# Reshaping a nanobody against a DUF3795 protein

The starting design is a nanobody that rests its three binding loops, CDR1 to CDR3, against helices of a DUF3795 domain-containing protein from Bacillota.

Target: MKFYAEKDLALCGLACVLCSHEDCSGCKERGCKEGSNCSVYQCATGKGFDGCYQCDEFPCEEKMLQGIRNRAFNRYAKEHGKQALLDRLRDNFEQGIKYHKLDSLKGDYDMIDTENQVIQLIQFGKRNPYVR

Starting nanobody: QVKLEESGGGLVQAGGSLRLSCAASERPSRKSTMAWFRQAPGAEREFVAVIDVAFGVTYYADSVKGRFTISRDNAKVTVYLQMNNLKREDTAVYFCAVIEKLGRRLDESRVTYWGQGTQVTVSS

Predicted structure:
């Protein structure tokens, strides 16, 4: 598993940078097999957004925006910026936090019951303060 | 820039409680976190607790989890540390801190602004 900075954050908030499907170039490069049939892609690109976090209607009723992980990722990007989110996701990945577990599209960010607890994981990563 | 003033330190018996306050001269950036660190005699300064300014999410060192509570006022210019069930090993100078860019670890190298510190002494 690798961090692919060029794949960016998907318009809906999926972390393409950490996607286990290495042959997918991400939705912003039109590499996703769902392609232009994605209503979120059509809506966000039609409004000129870089992500749903920029929309005043966020969180809307779109299915991809009802999940705790995607809502938390978008909330984080809205407050701290997309690059800050990507930096935190990269650092968390380097500390062993898994976005996708083996044979799954779910990982450590999906074992959490609330958006704020996902944001806590984004912000603070593994809660193992250095002691040296 | 941002000045931090701690208060509420003092002498307390083991098992007792104390509440520290830290007033910021101006509200930190929404991207910032506010934190408490402490330094016991002869030791390195260590992380205690942190709260994110924007979200209010918190994180605690294992040694204080369940006994200490970090919180903030509604204006987000004052942060508090409620310390319950105090132990002798909690004796230290407690520092308020602002971290403007959170790094990989919760360490003092990321601190942008420090307070002067307030002494907490736990007697047995």
């Amino acid at each position: 598993m690798k961090f692919y900075a060029e794949k960016d954050l998907a318009l809906c908030g999926l972390a393409c940078v950490l996607c286990s499907h290495e042959d997918c170039s991400g939705c912003k490069e039109r590499g996703c097999k769902e392609g232009s049939n994605c209503s979120v892609y059509q809506c966000a690109t039609g409004k000129g957004f870089d992500g749903c976090y920029q929309c005043d209607e966020f969180p809307c009723e779109e299915k991809m925006l009802q999940g705790i992980r995607n809502r938390a990722f978008n909330r984080y990007a809205k407050e701290h910026g997309k690059q800050a989110l990507l930096d935190r996701l990269r650092d968390n990945f380097e500390q062993g936090i898994k976005y996708h577990k083996l044979d799954s599209l779910k990982g450590d960010y999906d074992m959490i019951d609330t958006e704020n607890q996902v944001i806590q994981l984004i912000q603070f990563g593994k809660r193992n303060p250095y002691v040296r | 820039q941002v000045k931090l003033e701690e208060s509420g330190g003092g002498l307390v018996q083991a098992g007792g409680s104390l509440r520290l306050s830290c007033a910021a001269s101006e509200r930190p950036s929404r991207k910032s976190t506010m934190a408490w660190f402490r330094q016991a005699p002869g030791a390195e300064r260590e992380f205690v607790a942190v709260i994110d300014v924007a979200f209010g999410v918190t994180y605690y060192a294992d040694s204080v989890k369940g006994r200490f509570t970090i919180s903030r006022d509604n204006a987000k210019v004052t942060v508090y540390l409620q310390m319950n069930n105090l132990k002798r090993e909690d004796t230290a100078v407690y520092f308020c801190a602002v971290i403007e860019k959170l790094g990989r670890r919760l360490d003092e190298s990321r601190v942008t602004y420090w307070g002067q510190g307030t002494q907490v002494t736990v007697s047995s």

Numbering is sequential along each chain. In CDR2, F55 lies among target R75, Y76, E79, H80 and I119, while the binder's V50 and Y59 cover target F124. CDR1 and CDR3 add salt bridges to target E79 and E94. Every structure and effect on binding here comes from computation, not experiment.

## V57->R and G103->S

Binder V57 rests on target N116, I119 and Q120, and G103's backbone hydrogen-bonds to target R88. Is predicted binding tighter, looser or the same after these swaps?

Result: Far looser, with no reliable pose. Arginine may crowd valine's site, or serine may restrict the loop.

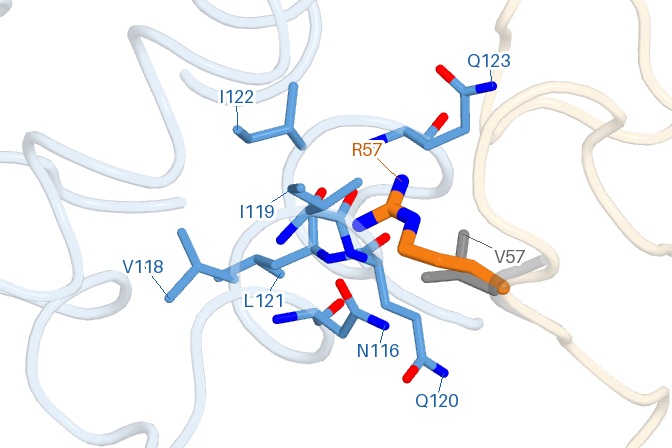
V57->R laid onto the earlier pose near target N116, I119 and Q120, with the old side chain gray, the new orange and the target blue. Throughout, dashed lines are the polar contacts of just the one model drawn; the text goes by what most predictions agree on, which may be fewer bonds.

## A54->K

Binder A54 sits against target E79. Is predicted binding diminished with lysine here?

Result: Yes, greatly, and the pose is uncertain. Lysine's length may outweigh any attraction to the glutamate.

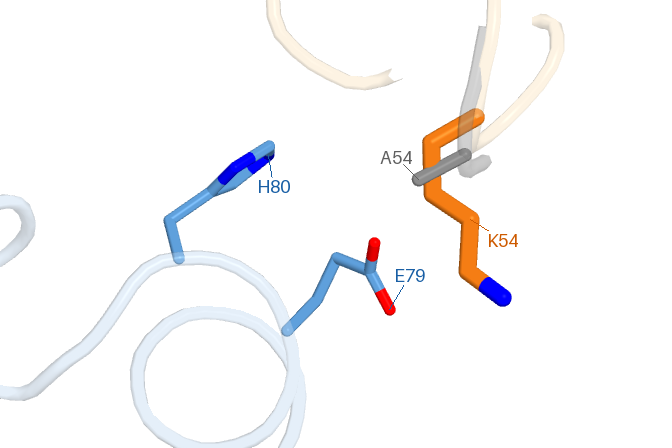
A54->K beside target E79 and H80.

## T33->L

T33 in CDR1 only grazes target Q123. Does leucine make the modelled binder less effective?

Result: No, more effective, and this variant becomes the current lead. L33 packs against target Q123, probably filling space that threonine leaves open. Binder D52 moves its hydrogen bond from target Q123 to H80.

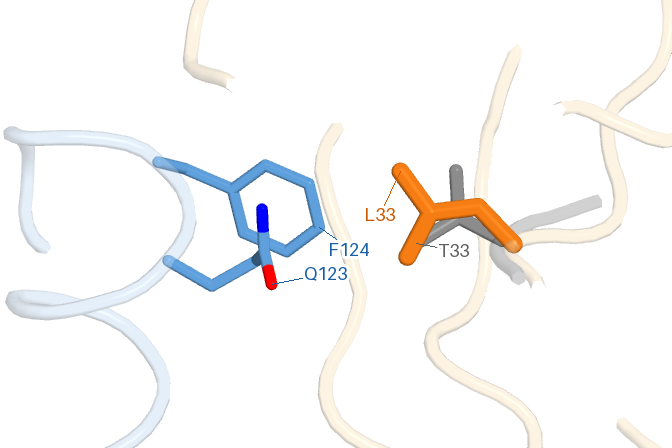
T33->L beside target Q123 and F124.

## D52->N and L102->P

Binder D52 hydrogen-bonds to target H80, and binder L102 leans on the same histidine. What is the predicted verdict: tighter, looser or the same?

Result: Far looser. N52 bonds to target H80 and Q123, while P102 only brushes target R88 and Q123. Lost charge or lost packing could be responsible.

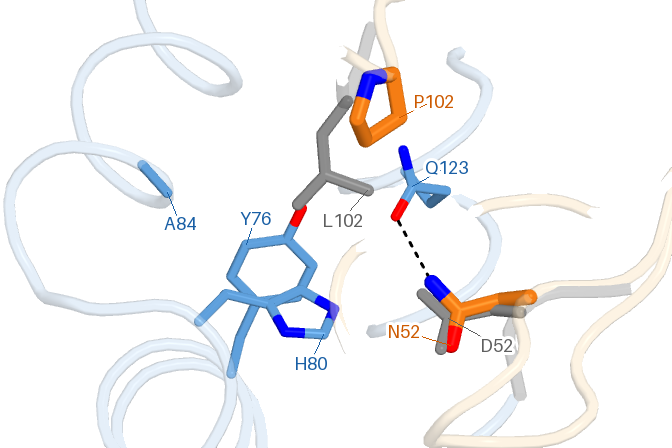
D52->N and L102->P near target H80 and Q123.

## L102->P

This variant changes only binder L102, which touches target H80. Is predicted binding diminished?

Result: Yes. P102 leaves the histidine and scarcely reaches target Q123. The loss is smaller than with the pair, suggesting that D52->N does harm of its own.

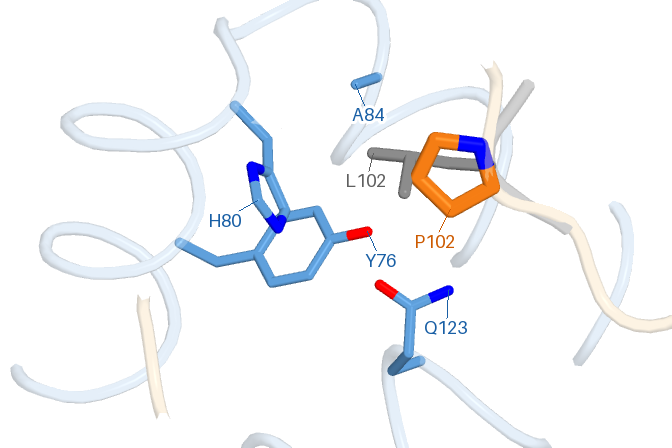
L102->P near target Y76, H80 and Q123.

## T58->L and G103->P

The backbones of binder T58 and G103 bond to target Q120 and Q123, respectively. Are these swaps expected to make the binder less effective?

Result: Yes, much less, and no dependable pose emerges. Proline lacks a backbone NH and may distort CDR3, though leucine could also contribute.

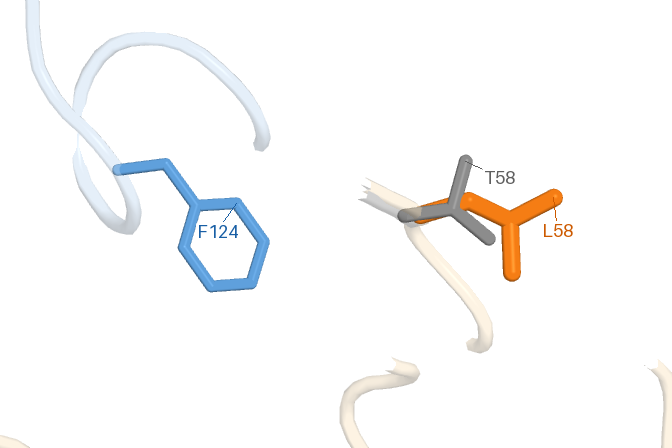
T58->L near target F124.

## D52->G

Binder D52 hydrogen-bonds to target H80. With glycine, is computed binding tighter, looser or the same?

Result: Far looser, with the binder's placement unresolved. Glycine offers no side chain for that bond and may also slacken CDR2.

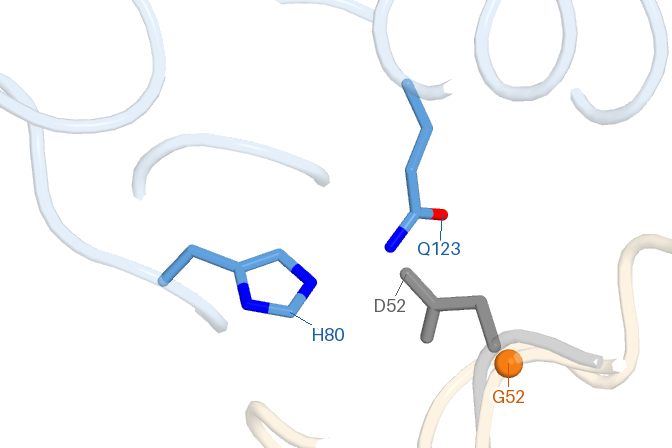
D52->G near target H80 and Q123.

## A54->Q

Binder A54 presents a methyl group to target E79. Does glutamine diminish predicted binding?

Result: Yes. Q54 gains a hydrogen bond to E79, but binder R104 comes off target Q95. Together with the lysine variant, this suggests that position 54 prefers a small residue.

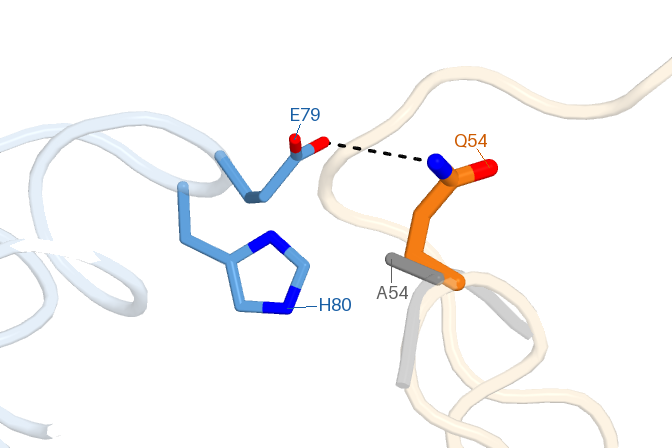
A54->Q beside target E79 and H80.

## L102->P and D107->S

Binder L102 touches target H80, while D107 in CDR3 has no steady partner. Does the pair render the modelled binder less effective?

Result: No, more effective, and both swaps join the current lead. The pose shifts: P102 packs against target H80 and bonds through its backbone to target Q123, while S107 skims target Y130 and V131. In the framework, F37 meets target Y130 and E44 forms a salt bridge with target R132. Since proline alone loses ground, replacing D107 probably enables this arrangement.

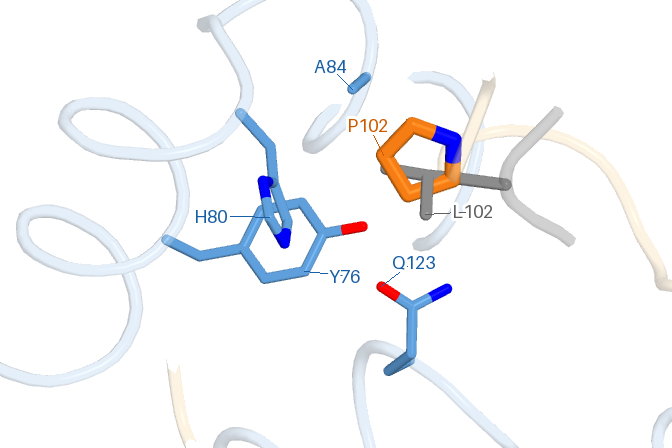
L102->P near target H80, A84 and Q123.

## F55->V

Binder F55 nestles among target R75, Y76, E79, H80 and I119. Is valine predicted to give tighter, looser or the same binding?

Result: Far looser. V55 packs only against target E79 and I119, with a backbone bond to R75, and the shifted pose separates binder F37 from target Y130. Valine seems too small to replace the ring.

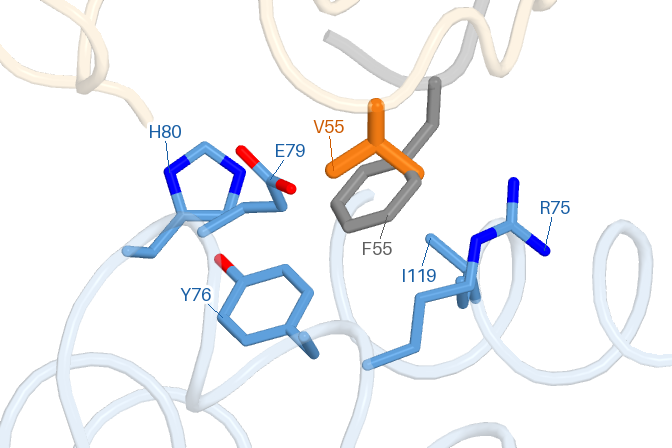
F55->V among target R75, Y76, E79, H80 and I119.

## K31->M and R110->T

Binder K31 lies against target H80, and R110 in CDR3 makes no lasting contact. Is predicted binding diminished in this variant?

Result: No, it is enhanced, and both swaps enter the current lead. Neither new residue holds the target steadily, although binder G103 regains its backbone bond to target R88. The contacts do not clearly explain the gain.

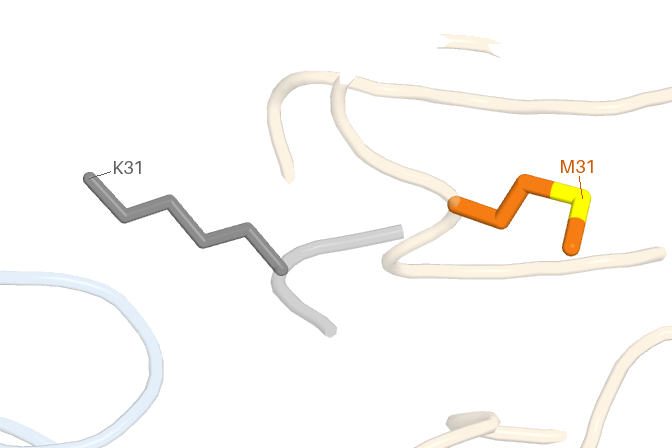
K31->M with the old binder laid onto the new pose and no target residue close enough to draw.

## L33->A and R104->G

Binder L33 covers target Q123 and F124, while R104 in CDR3 just reaches target R88. Does trimming both make the modelled binder less effective?

Result: Yes, much less. A33 loses steady contact, G104 makes only glancing ones, and binder D52, F55 and P102 lose hydrogen bonds. Missing leucine packing or a floppier CDR3 could explain this.

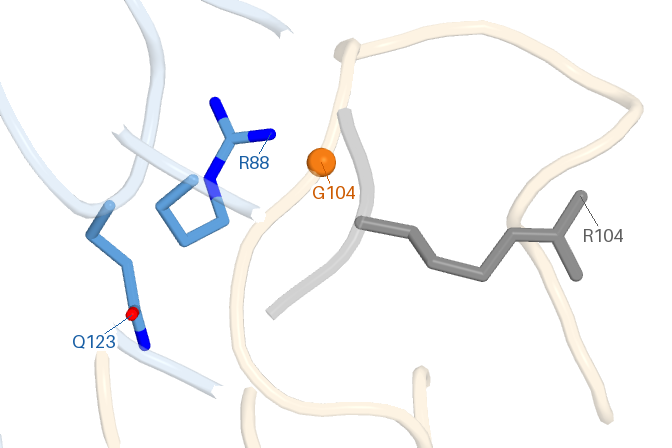
R104->G near target R88 and Q123, with the old binder laid onto the new pose.

## D52->A

In the current lead, D52 still bonds to target H80. What is the computed verdict on alanine: tighter, looser or the same?

Result: Far looser. A52 merely brushes target F124. With asparagine and glycine also faring badly, aspartate's charged group appears to matter.

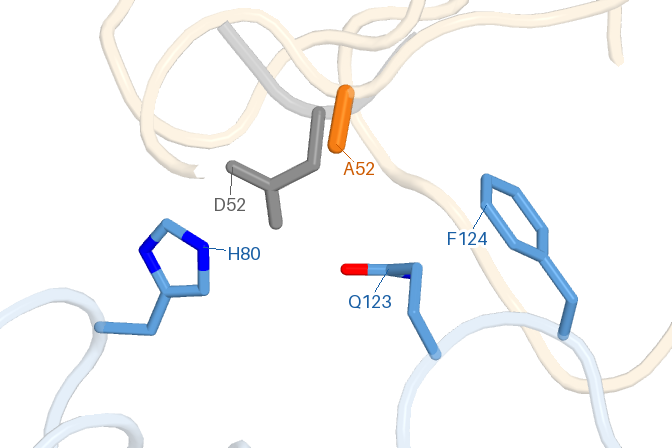
D52->A near target H80, Q123 and F124.

## R30->K and S32->Q

Binder R30 now has no steady partner, and nearby S32 lightly touches target H80. Do these swaps diminish predicted binding?

Result: Yes. Q32 bonds to target Y76 and Q123 and packs against H80, but the pose shifts and framework contacts with target Y130 and R132 disappear. The local gains probably cannot repay those losses.

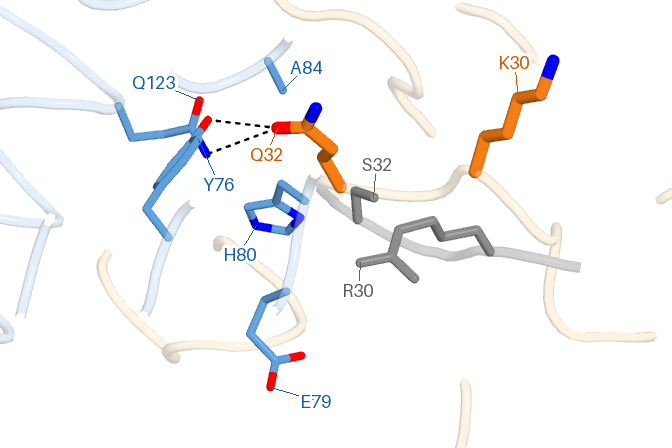
S32->Q and R30->K near target Y76, H80 and Q123.

## L33->T and L106->I

Binder L33 rests on target Q123 and F124. Binder L106 touches target Y130 and pairs backbones with target P129 and V131. Is this variant expected to bind less effectively?

Result: Yes. I106 keeps those contacts and adds packing, but T33 hardly reaches target Q123. The reversion is the likelier cause, given leucine's earlier advantage.

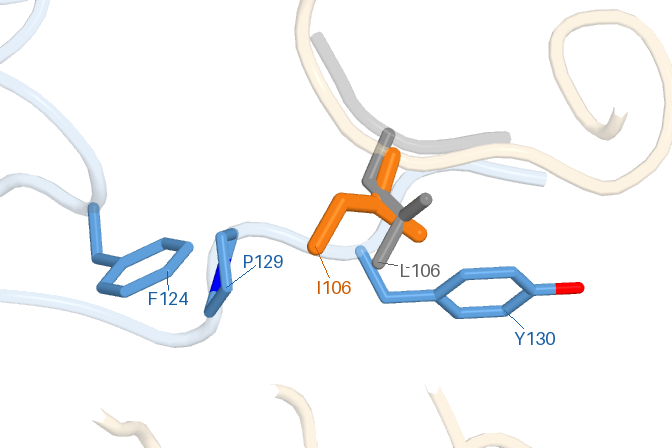
L106->I beside target F124, P129 and Y130.

## P102->L and R105->T

Binder P102 engages target H80 and Q123. Binder R105 forms a salt bridge with target D91 and lies against target V131. Is predicted binding tighter, looser or the same?

Result: Looser. Both new residues make only faint contacts, and the salt bridge is gone. Either swap could account for the loss.

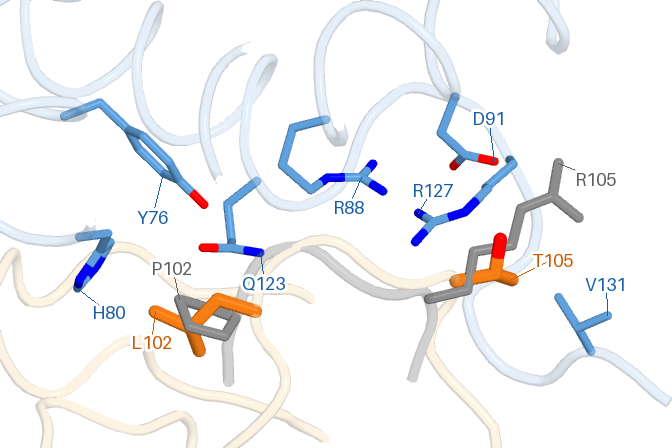
R105->T and P102->L near target H80, D91, Q123 and V131.

## F55->Y and V57->A

Binder F55 occupies its site between target Y76, H80 and I119, and V57 in the same loop covers target N116, I119, Q120 and F124. Is predicted binding diminished?

Result: Yes, sharply, with no trustworthy pose. Tyrosine's hydroxyl may not fit, or alanine may leave a gap.

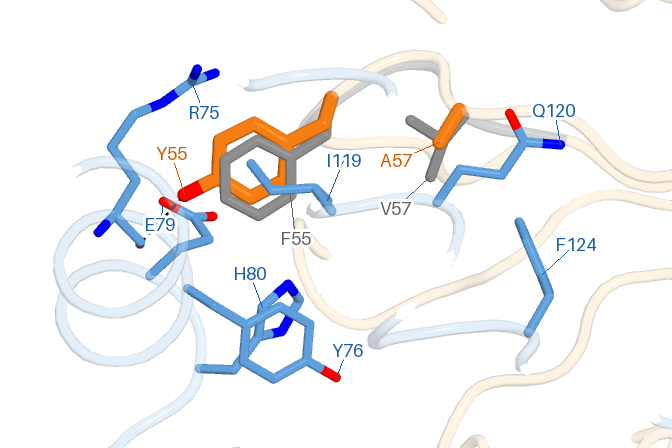
F55->Y and V57->A near target Y76, H80, I119 and F124.

## L33->R

Binder L33 lies on target Q123 and F124. Does arginine render the modelled binder less effective?

Result: Yes, far less. R33 retains packing only with F124, and binder E44 loses its salt bridge to target R132. A long, charged side chain probably suits this site poorly.

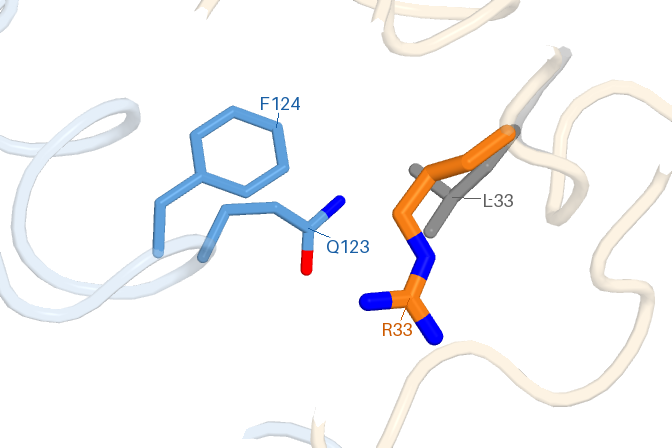
L33->R beside target Q123 and F124.

## The final design

The best design carries K31->M, T33->L, L102->P, D107->S and R110->T. It is predicted to bind far better than the start, with a confidently modelled interface.

Final nanobody: QVKLEESGGGLVQAGGSLRLSCAASERPSRMSLMAWFRQAPGAEREFVAVIDVAFGVTYYADSVKGRFTISRDNAKVTVYLQMNNLKREDTAVYFCAVIEKPGRRLSESTVTYWGQGTQVTVSS

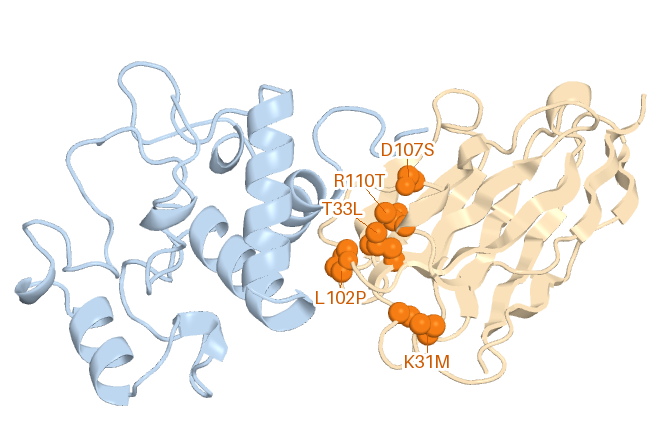
The final complex, with the target pale blue, the binder pale orange and side chains that differ from the start as orange spheres.

## What this target wants

The predictions favor a nonpolar core on the binder: phenylalanine at 55 against target Y76, H80 and I119, with leucine at 33 and valine at 57 around target F124. Beside it, they favor aspartate at 52 for target H80 and a small alanine at 54 facing target E79.

In CDR3, they favor proline at 102 when serine accompanies it at 107. In that pose, binder R105 pairs with target D91, while binder L106, F37, F47 and E44 hold the target's tail from P129 to R132.

The swaps to avoid are those that enlarge binder position 54, shrink 55, neutralize 52, or put a short or charged residue at 33. An extra hydrogen bond is no guarantee of better predicted binding, especially when it costs contacts with the target's tail.